Shaping a minibinder against a RES domain protein

How does a small helical protein hold on to a surface made mostly of loops? That is the problem posed by this site on a RES domain-containing protein from Bacteroidota, where tyrosine rings and other greasy side chains lie among charges and exposed backbone groups.

The target sequence: MKVYRISKTEYAKDLGGTGAKLYGGRWNHIDTPCIYTSESRALAVLEYSVNINIEYIPKDLSLCVFEIDDKYLHEITPNEIPTNWNATPSPYSTKTMGTELFKNNIGIIKAPSIVIPEEYNFILNPSLIEKAFQLIEIKNFNYDLRIKNF

Our starting binder, 94 residues long: YSEELLQKAYYALEDIAQMFGFDLSDPVDEIKELAEEIIDALEEMMKALGMDPEEAIKELRQKAKDLLENPTDENADKFFHLGFKILERIQEKQ

Predicted complex (target, then binder):
């Protein structure tokens, strides 16, 4: 199965999850490395777009394609998802849930997207690189500024 | 305590992080203003929750000073990392 990430080209080969480690995310506390990807190219663009100010869109972007092995996947189901999971900013509850899954050596978290709740993001555990997932392609990506023209 | 202040601090941190992630013209005055807004918001939230902000805020002010004196990616990362870490502590107390 393929999953997708938009990133600055100079960081496209960073498989250590450094950005999420430095800043945290919805499904990880600070100091827990992971890689945020989306089920489609379109969702990856939307996820990038909601997290960036139009004034700061970089010139050198890449579309990163990962192959994932469903064997290492944990799906966050409606029964276990915290009630406030879709809050902004990202709630402590979802950060804790995702961090504990990674500490228990879960390789891939499948979670609903806050942007398109019927679609999924896939959060990759760097400690399971080459086992649970691989970076298979990096392509130049031209961001269309009309996407963010609000 | 107000969710609006938490959101303001979070988005101010993101704005500075994005400025260093891009090849922008000299942003030093904007960084200074945003850094002061972040520090003040975090300090206010910590006090409102009965936390002792003195040591955390002193360290964050030092990281802001280091960043403004030498605006490198490394110094920016140190400031943002500490800022987001304090924000997570605040969220835990809520």
């Amino acid at each position: 199965m393929k999953v997708y990430r938009i990133s600055k080209t100079e960081y496209a080969k960073d498989l250590g999850g450094t950005g999420a480690k430095l800043y945290g995310g919805r499904w990880n506390h600070i100091d827990t490395p992971c890689i945020y990807t989306s089920e489609s190219r379109a969702l990856a663009v939307l996820e990038y777009s909601v997290n960036i100010n139009i004034e700061y869109i970089p010139k050198d972007l890449s579309l990163c394609v990962f192959e994932i092995d469903d064997k290492y996947l944990h799906e966050i189901t409606p029964n276990e998802i915290p009630t406030n999971w879709n809050a902004t900013p990202s709630p402590y509850s979802t950060k804790t849930m995702g961090t504990e899954l990674f500490k228990n050596n879960i390789g891939i978290i499948k979670a609903p997207s806050i942007v398109i709740p019927e679609e999924y993001n896939f959060i990759l555990n760097p400690s399971l690189i080459e086992k649970a997932f691989q970076l298979i392609e990096i392509k130049n990506f031209n961001y269309d500024l009309r996407i963010k023209n609000f | 305590y107000s969710e609006e202040l938490l959101q303001k601090a979070y988005y101010a941190l993101e704005d500075i992080a994005q400025m260093f992630g891009f090849d922008l013209s000299d942003p030093v005055d904007e960084i200074k203003e945003l850094a002061e807004e972040i520090i003040d918001a975090l300090e206010e939230m910590m006090k409102a929750l009965g936390m002792d902000p003195e040591e955390a805020i002193k360290e964050l002010r030092q990281k802001a000073k280091d960043l403004l004196e030498n605006p490198t990616d490394e110094n920016a990362d140190k400031f943002f990392h500490l800022g987001f870490k304090i924000l997570e502590r605040i969220q835990e107390k809520q």

All structures and outcomes here are model predictions, untested by experiment.

At the start, the binder's first helix reaches from target Pro89 to target Tyr56, while its fourth runs past target Tyr23, Ile30 and Tyr92. Each step is compared with the parent, meaning the best design so far.

We begin with binder Phe22 to Leu and Lys78 to Arg. Phe22, in a loop, rests against target Ile52, Tyr56 and Pro58; Lys78, in helix 4, has no steady partner. The pair is expected to hurt badly. No reliable binding pose emerges, perhaps because leucine fills the ring's space poorly, though either substitution could be responsible.

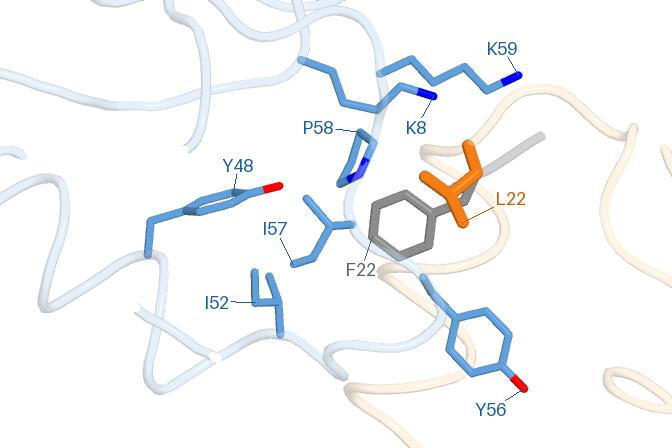
Binder Phe22 to Leu near target Ile52, Tyr56 and Pro58, with the old side chain gray, the new one orange and target residues blue. Throughout, dashed lines are the polar contacts of just the one model drawn; the text follows the consensus of the predictions, so the two can differ.

Next come Glu88 to Asn and Glu92 to Phe in binder helix 4. Glu88 hydrogen-bonds to target His29 and the Ile30 backbone and forms a salt bridge with target Lys95; Glu92 hydrogen-bonds to target Tyr92. This is expected to hurt greatly. The binder cannot be placed with confidence, plausibly because that polar network needs at least one of the carboxylates.

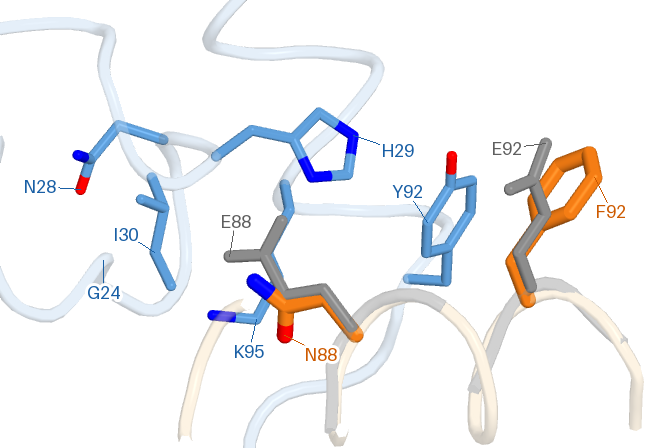
Binder Glu88 to Asn and Glu92 to Phe, overlaid on the parent's pose, with target His29, Ile30, Tyr92 and Lys95.

On the same helix we try Asp77 to Ser and Phe84 to Val. Asp77 touches target Leu22 and hydrogen-bonds to target Tyr23, while Phe84 lies against target Tyr23 and Ile30. Together they are expected to hurt severely. The pose becomes uncertain, and the smaller side chains may leave that patch uncovered.

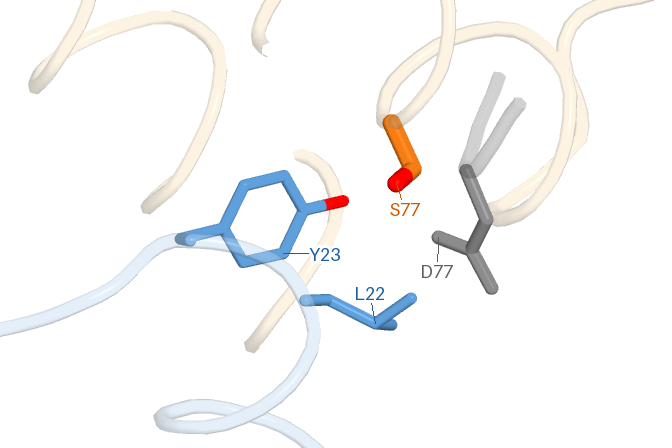
Binder Asp77 to Ser beside target Leu22 and Tyr23.

Now take binder Gln18 to Met and Asp73 to Phe. Gln18, in helix 1, hydrogen-bonds to the backbone of target Asn51 and Asn53; Asp73, in helix 4, only grazes target Tyr11. The step is expected to hurt. It yields no trustworthy pose, and methionine's inability to donate those bonds is one possible cause.

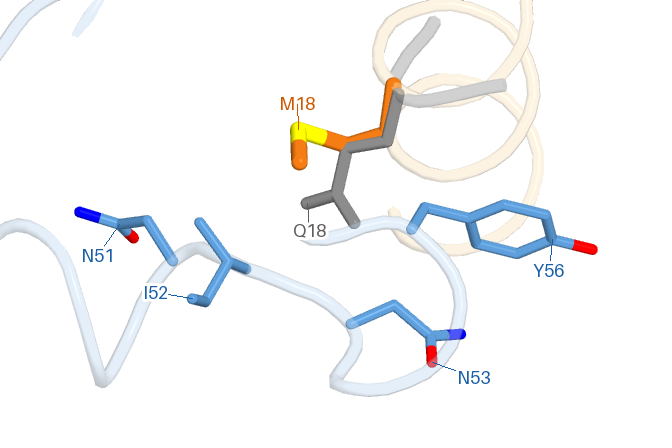
Binder Gln18 to Met near target Asn51, Ile52, Asn53 and Tyr56.

Another step pairs binder Gln18 to Asn with Phe22 to Met, replacing residues that both touch target Ile52 and Tyr56. It is expected to make little difference. Asn18 keeps the bond to target Asn51, Met22 meets target Glu55, Tyr56 and Ile57, and binder Glu30 gains a hydrogen bond to target Tyr56. A shorter amide seems adequate in this combination.

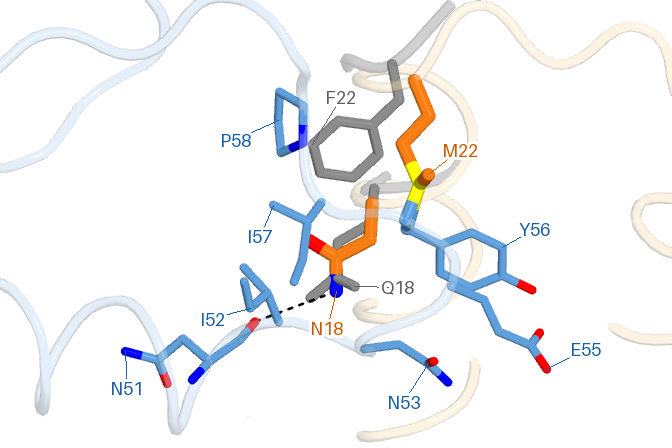
Binder Gln18 to Asn and Phe22 to Met along the target loop from Asn51 to Pro58.

What about binder Phe22 to Met alone, removing the ring from target Ile52, Tyr56 and Pro58? The expected effect is about neutral. Methionine again lies along target Glu55, Tyr56 and Ile57, suggesting that a flexible chain can find comparable packing.

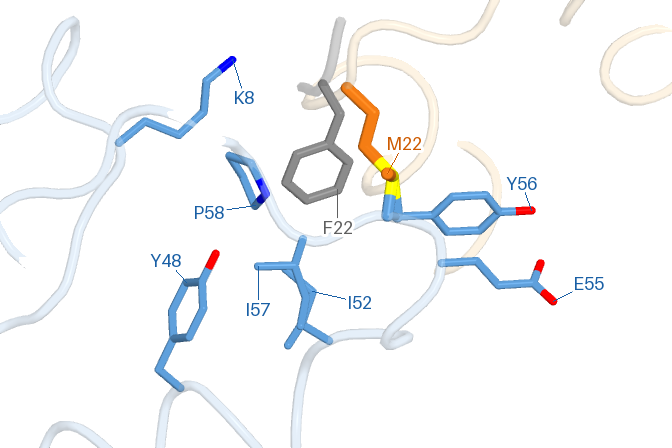
Binder Phe22 to Met with target Ile52, Glu55, Tyr56, Ile57 and Pro58.

Binder Phe84 to Asp replaces the ring facing target Tyr23 and Ile30. This substitution is expected to hurt a great deal. With no convincing pose left, the likely lesson is that this hydrophobic patch cannot accept a short, charged group in place of a ring.

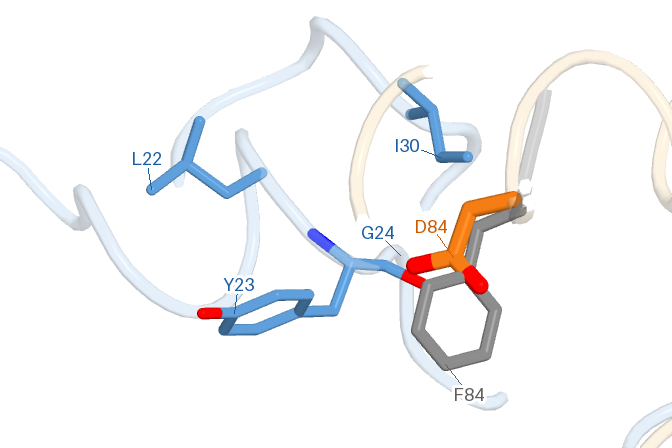
Binder Phe84 to Asp, overlaid on the parent's pose, near target Tyr23 and Ile30.

Then we have binder Phe22 to Trp, beside target Tyr56, and Glu88 to Tyr, amid target His29, Ile30 and Lys95. These are expected to hurt. The binder's placement is unresolved; the lost charge or the added bulk could each account for it.

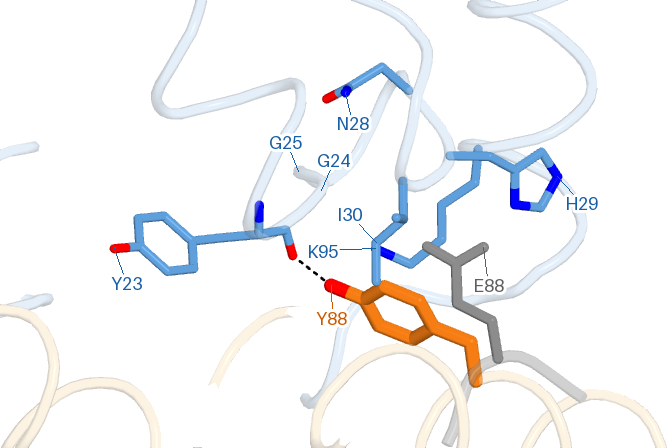
Binder Glu88 to Tyr near target His29, Ile30 and Lys95.

Consider Glu14 to Lys in binder helix 1 and Pro27 to Lys in helix 2. Neither original residue contacts the target steadily. The pair is expected to help greatly, and both carry forward. Lys14 hydrogen-bonds to the side chain and backbone of target Asn51, and binder Asp15 settles against target Tyr56, although some contacts with target Lys8, Leu22 and Pro89 lapse. Lys27 finds no steady partner, but removing proline may stabilize its helix, so we cannot assign the credit.

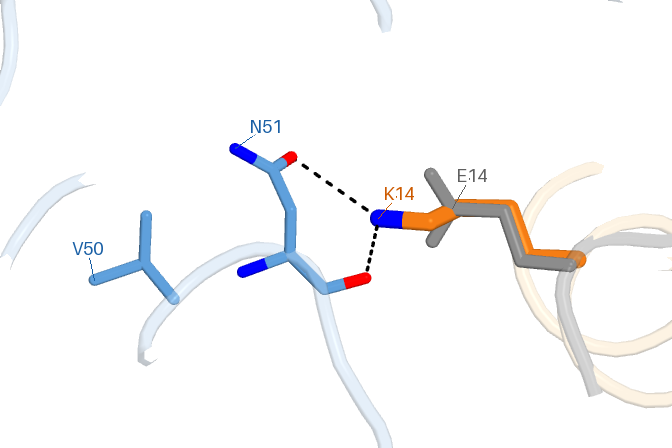
Binder Glu14 to Lys beside target Val50 and Asn51.

On this parent we make Gln91 to His and Glu92 to Tyr, in helix 4. Both originals touch target Tyr92, and Gln91 hydrogen-bonds to the backbone of target Ser90. The change is expected to hurt sharply. No dependable pose remains, perhaps because rings cannot reproduce the hydrogen bonds of these flexible side chains.

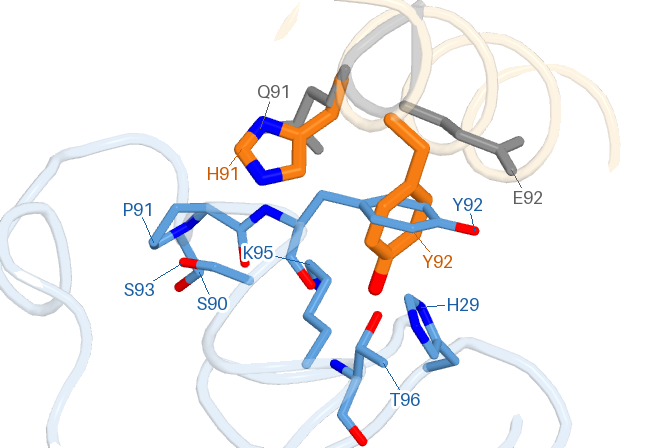
Binder Gln91 to His and Glu92 to Tyr, overlaid on the parent's pose, near target Ser90 and Tyr92.

We turn to binder Asp15 to Lys and Arg61 to Lys. Asp15, in helix 1, hydrogen-bonds to target Asn53 and touches target Tyr56; Arg61, in helix 3, makes no lasting contact. This is expected to hurt. Lys15 still reaches the tyrosine but loses the hydrogen bond, which may outweigh binder Asp77 regaining contact with target Leu22.

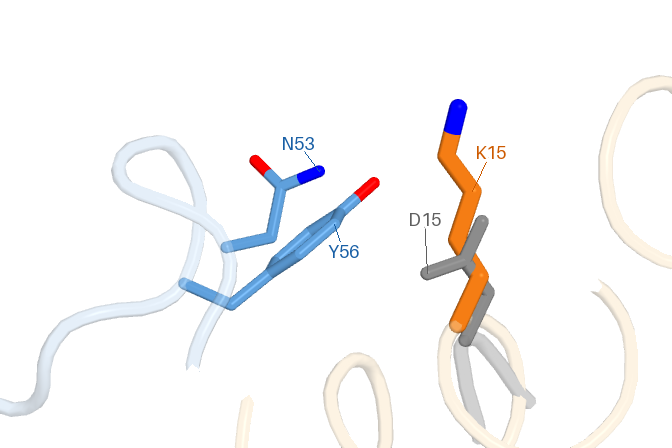
Binder Asp15 to Lys with target Asn53 and Tyr56.

Binder Lys14 to Glu and Gln91 to Tyr replace the hydrogen-bond partners of target Asn51 and Ser90, respectively. The combination is expected to hurt heavily. The pose is lost, and since both sites are disturbed, either may be to blame.

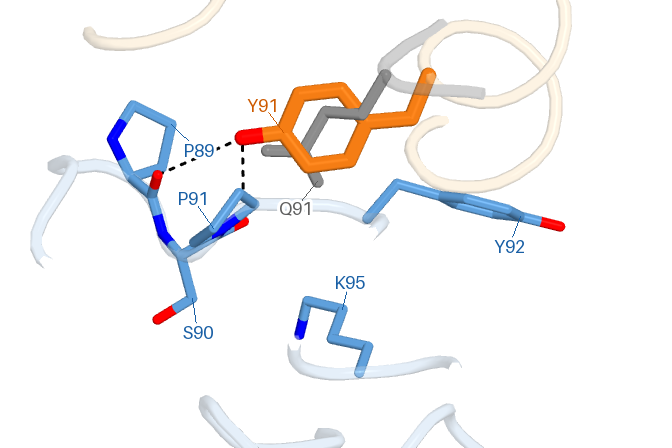
Binder Gln91 to Tyr near target Pro89, Ser90 and Tyr92.

With binder Asp77 to His, we replace a residue that now only brushes target Leu22. It is expected to help, and His77 joins the parent. The ring sits against that leucine, probably offering it more surface and less charge than aspartate does.

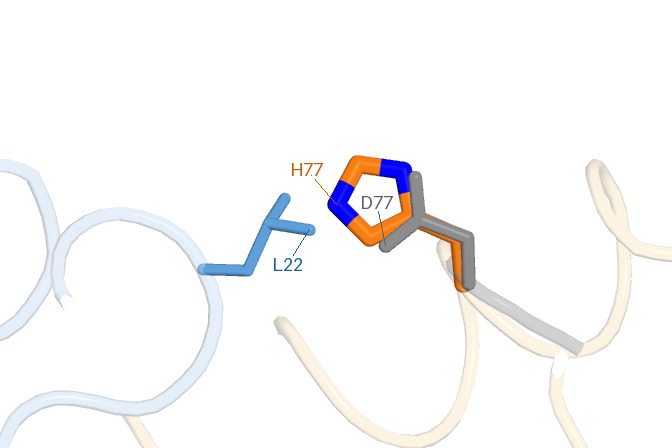
Binder Asp77 to His beside target Leu22.

Now come binder Lys27 to Leu and Gln91 to Trp. Lys27 lightly touches target Tyr56, and Gln91 bonds to the backbone of target Ser90. These are expected to hurt badly. Leu27 has no steady contact, while Trp91 spreads over target Pro89, Tyr92 and Lys95. The backbone bond disappears, as does binder Glu92's bond to target Tyr92, so extra packing seems a poor exchange.

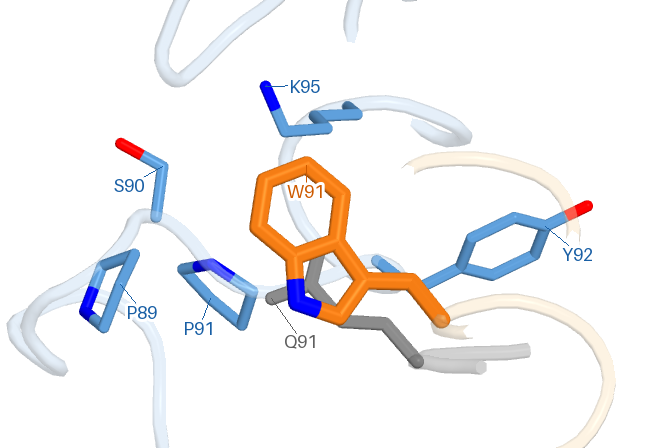
Binder Gln91 to Trp among target Pro89, Ser90, Tyr92 and Lys95.

Take binder Phe20 to Ile and Phe80 to Leu. Phe20, in the loop, skims target Lys8 and Tyr11; Phe80, in helix 4, leans on target Tyr23. The step is expected to help, and both substitutions are kept. The Ile20 backbone hydrogen-bonds to target Lys8, Leu80 stays against target Tyr23, and binder His77 gains a hydrogen bond to that tyrosine. Meanwhile binder Lys14 loses its bond to the target backbone, and binder Asp15 lets go of target Asn53 and Tyr56. Smaller side chains may let the binder settle differently, though neither is tested alone.

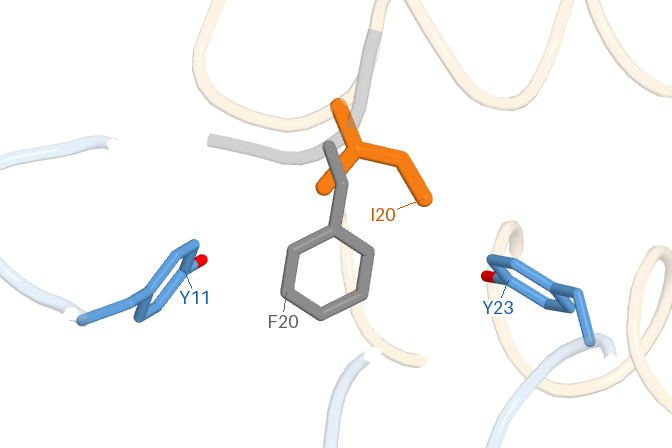
Binder Phe20 to Ile with target Tyr11 and Tyr23.

Binder Phe22 to Tyr adds a hydroxyl to the ring resting on target Tyr56. It is expected to leave things about level, so the parent stays. Tyr22 hydrogen-bonds to the backbone of target Tyr56, and binder Gln18 to that of target Asn51. The contacts do not explain why no gain follows.

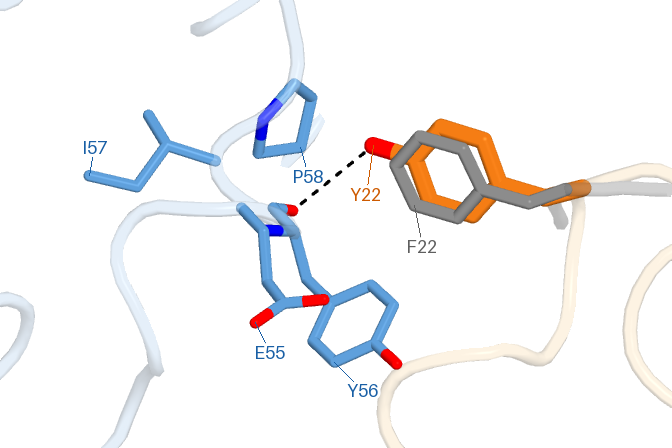
Binder Phe22 to Tyr beside target Glu55, Tyr56, Ile57 and Pro58.

We also try Leu6 to Lys in binder helix 1, with Lys27 to Asn. Leu6 touches target Pro89, and Lys27 now lies against target Tyr56. The pair is expected to hurt. Lys6 retains its contact, but Asn27 hardly reaches the tyrosine. A charge beside proline, the shorter reach, or both may be costly.

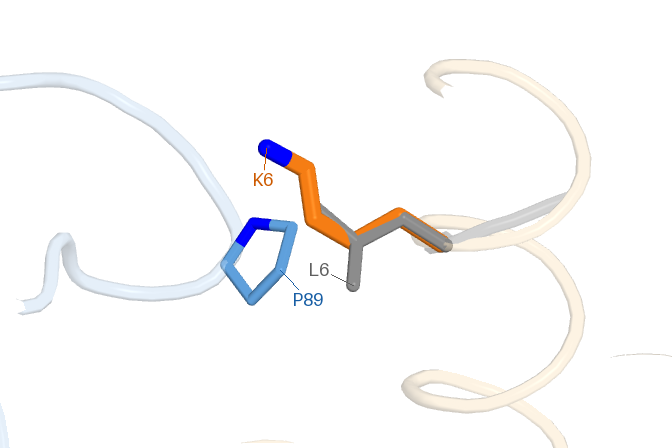
Binder Leu6 to Lys beside target Pro89.

The best design overall therefore carries Glu14 to Lys, Phe20 to Ile, Pro27 to Lys, Asp77 to His and Phe80 to Leu. It is predicted to be far better than the start, with a confidently modelled interface.

Its sequence: YSEELLQKAYYALKDIAQMIGFDLSDKVDEIKELAEEIIDALEEMMKALGMDPEEAIKELRQKAKDLLENPTDENAHKFLHLGFKILERIQEKQ

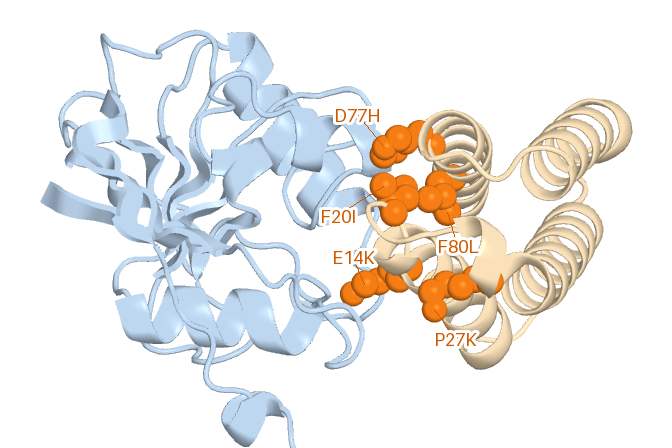
The final complex, with the target pale blue, the binder pale orange and side chains that differ from the start as orange spheres.

So what does this target want? Along binder helix 4, the predictions favor histidine, leucine and phenylalanine at 77, 80 and 84, around target Tyr23. Binder His81 and Lys85, never varied, pair with target Asp31. Beyond them, long polar side chains are preferred: binder Glu88 for target His29, Ile30 and Lys95, and binder Gln91 and Glu92 for target Ser90 and Tyr92.

Elsewhere on the binder, the predictions favor leucine at 6 against target Pro89, lysines at 14 and 27 reaching target Asn51 and Tyr56, and an amide at 18 for the target's loop backbone. Ile20 offers its backbone to target Lys8, and position 22 accepts phenylalanine, methionine or tyrosine. They argue against aspartate at 84 and, on the evidence of paired substitutions, against lysine at 6 or 15 and trading the hydrogen bonds at 88, 91 and 92 for aromatic bulk.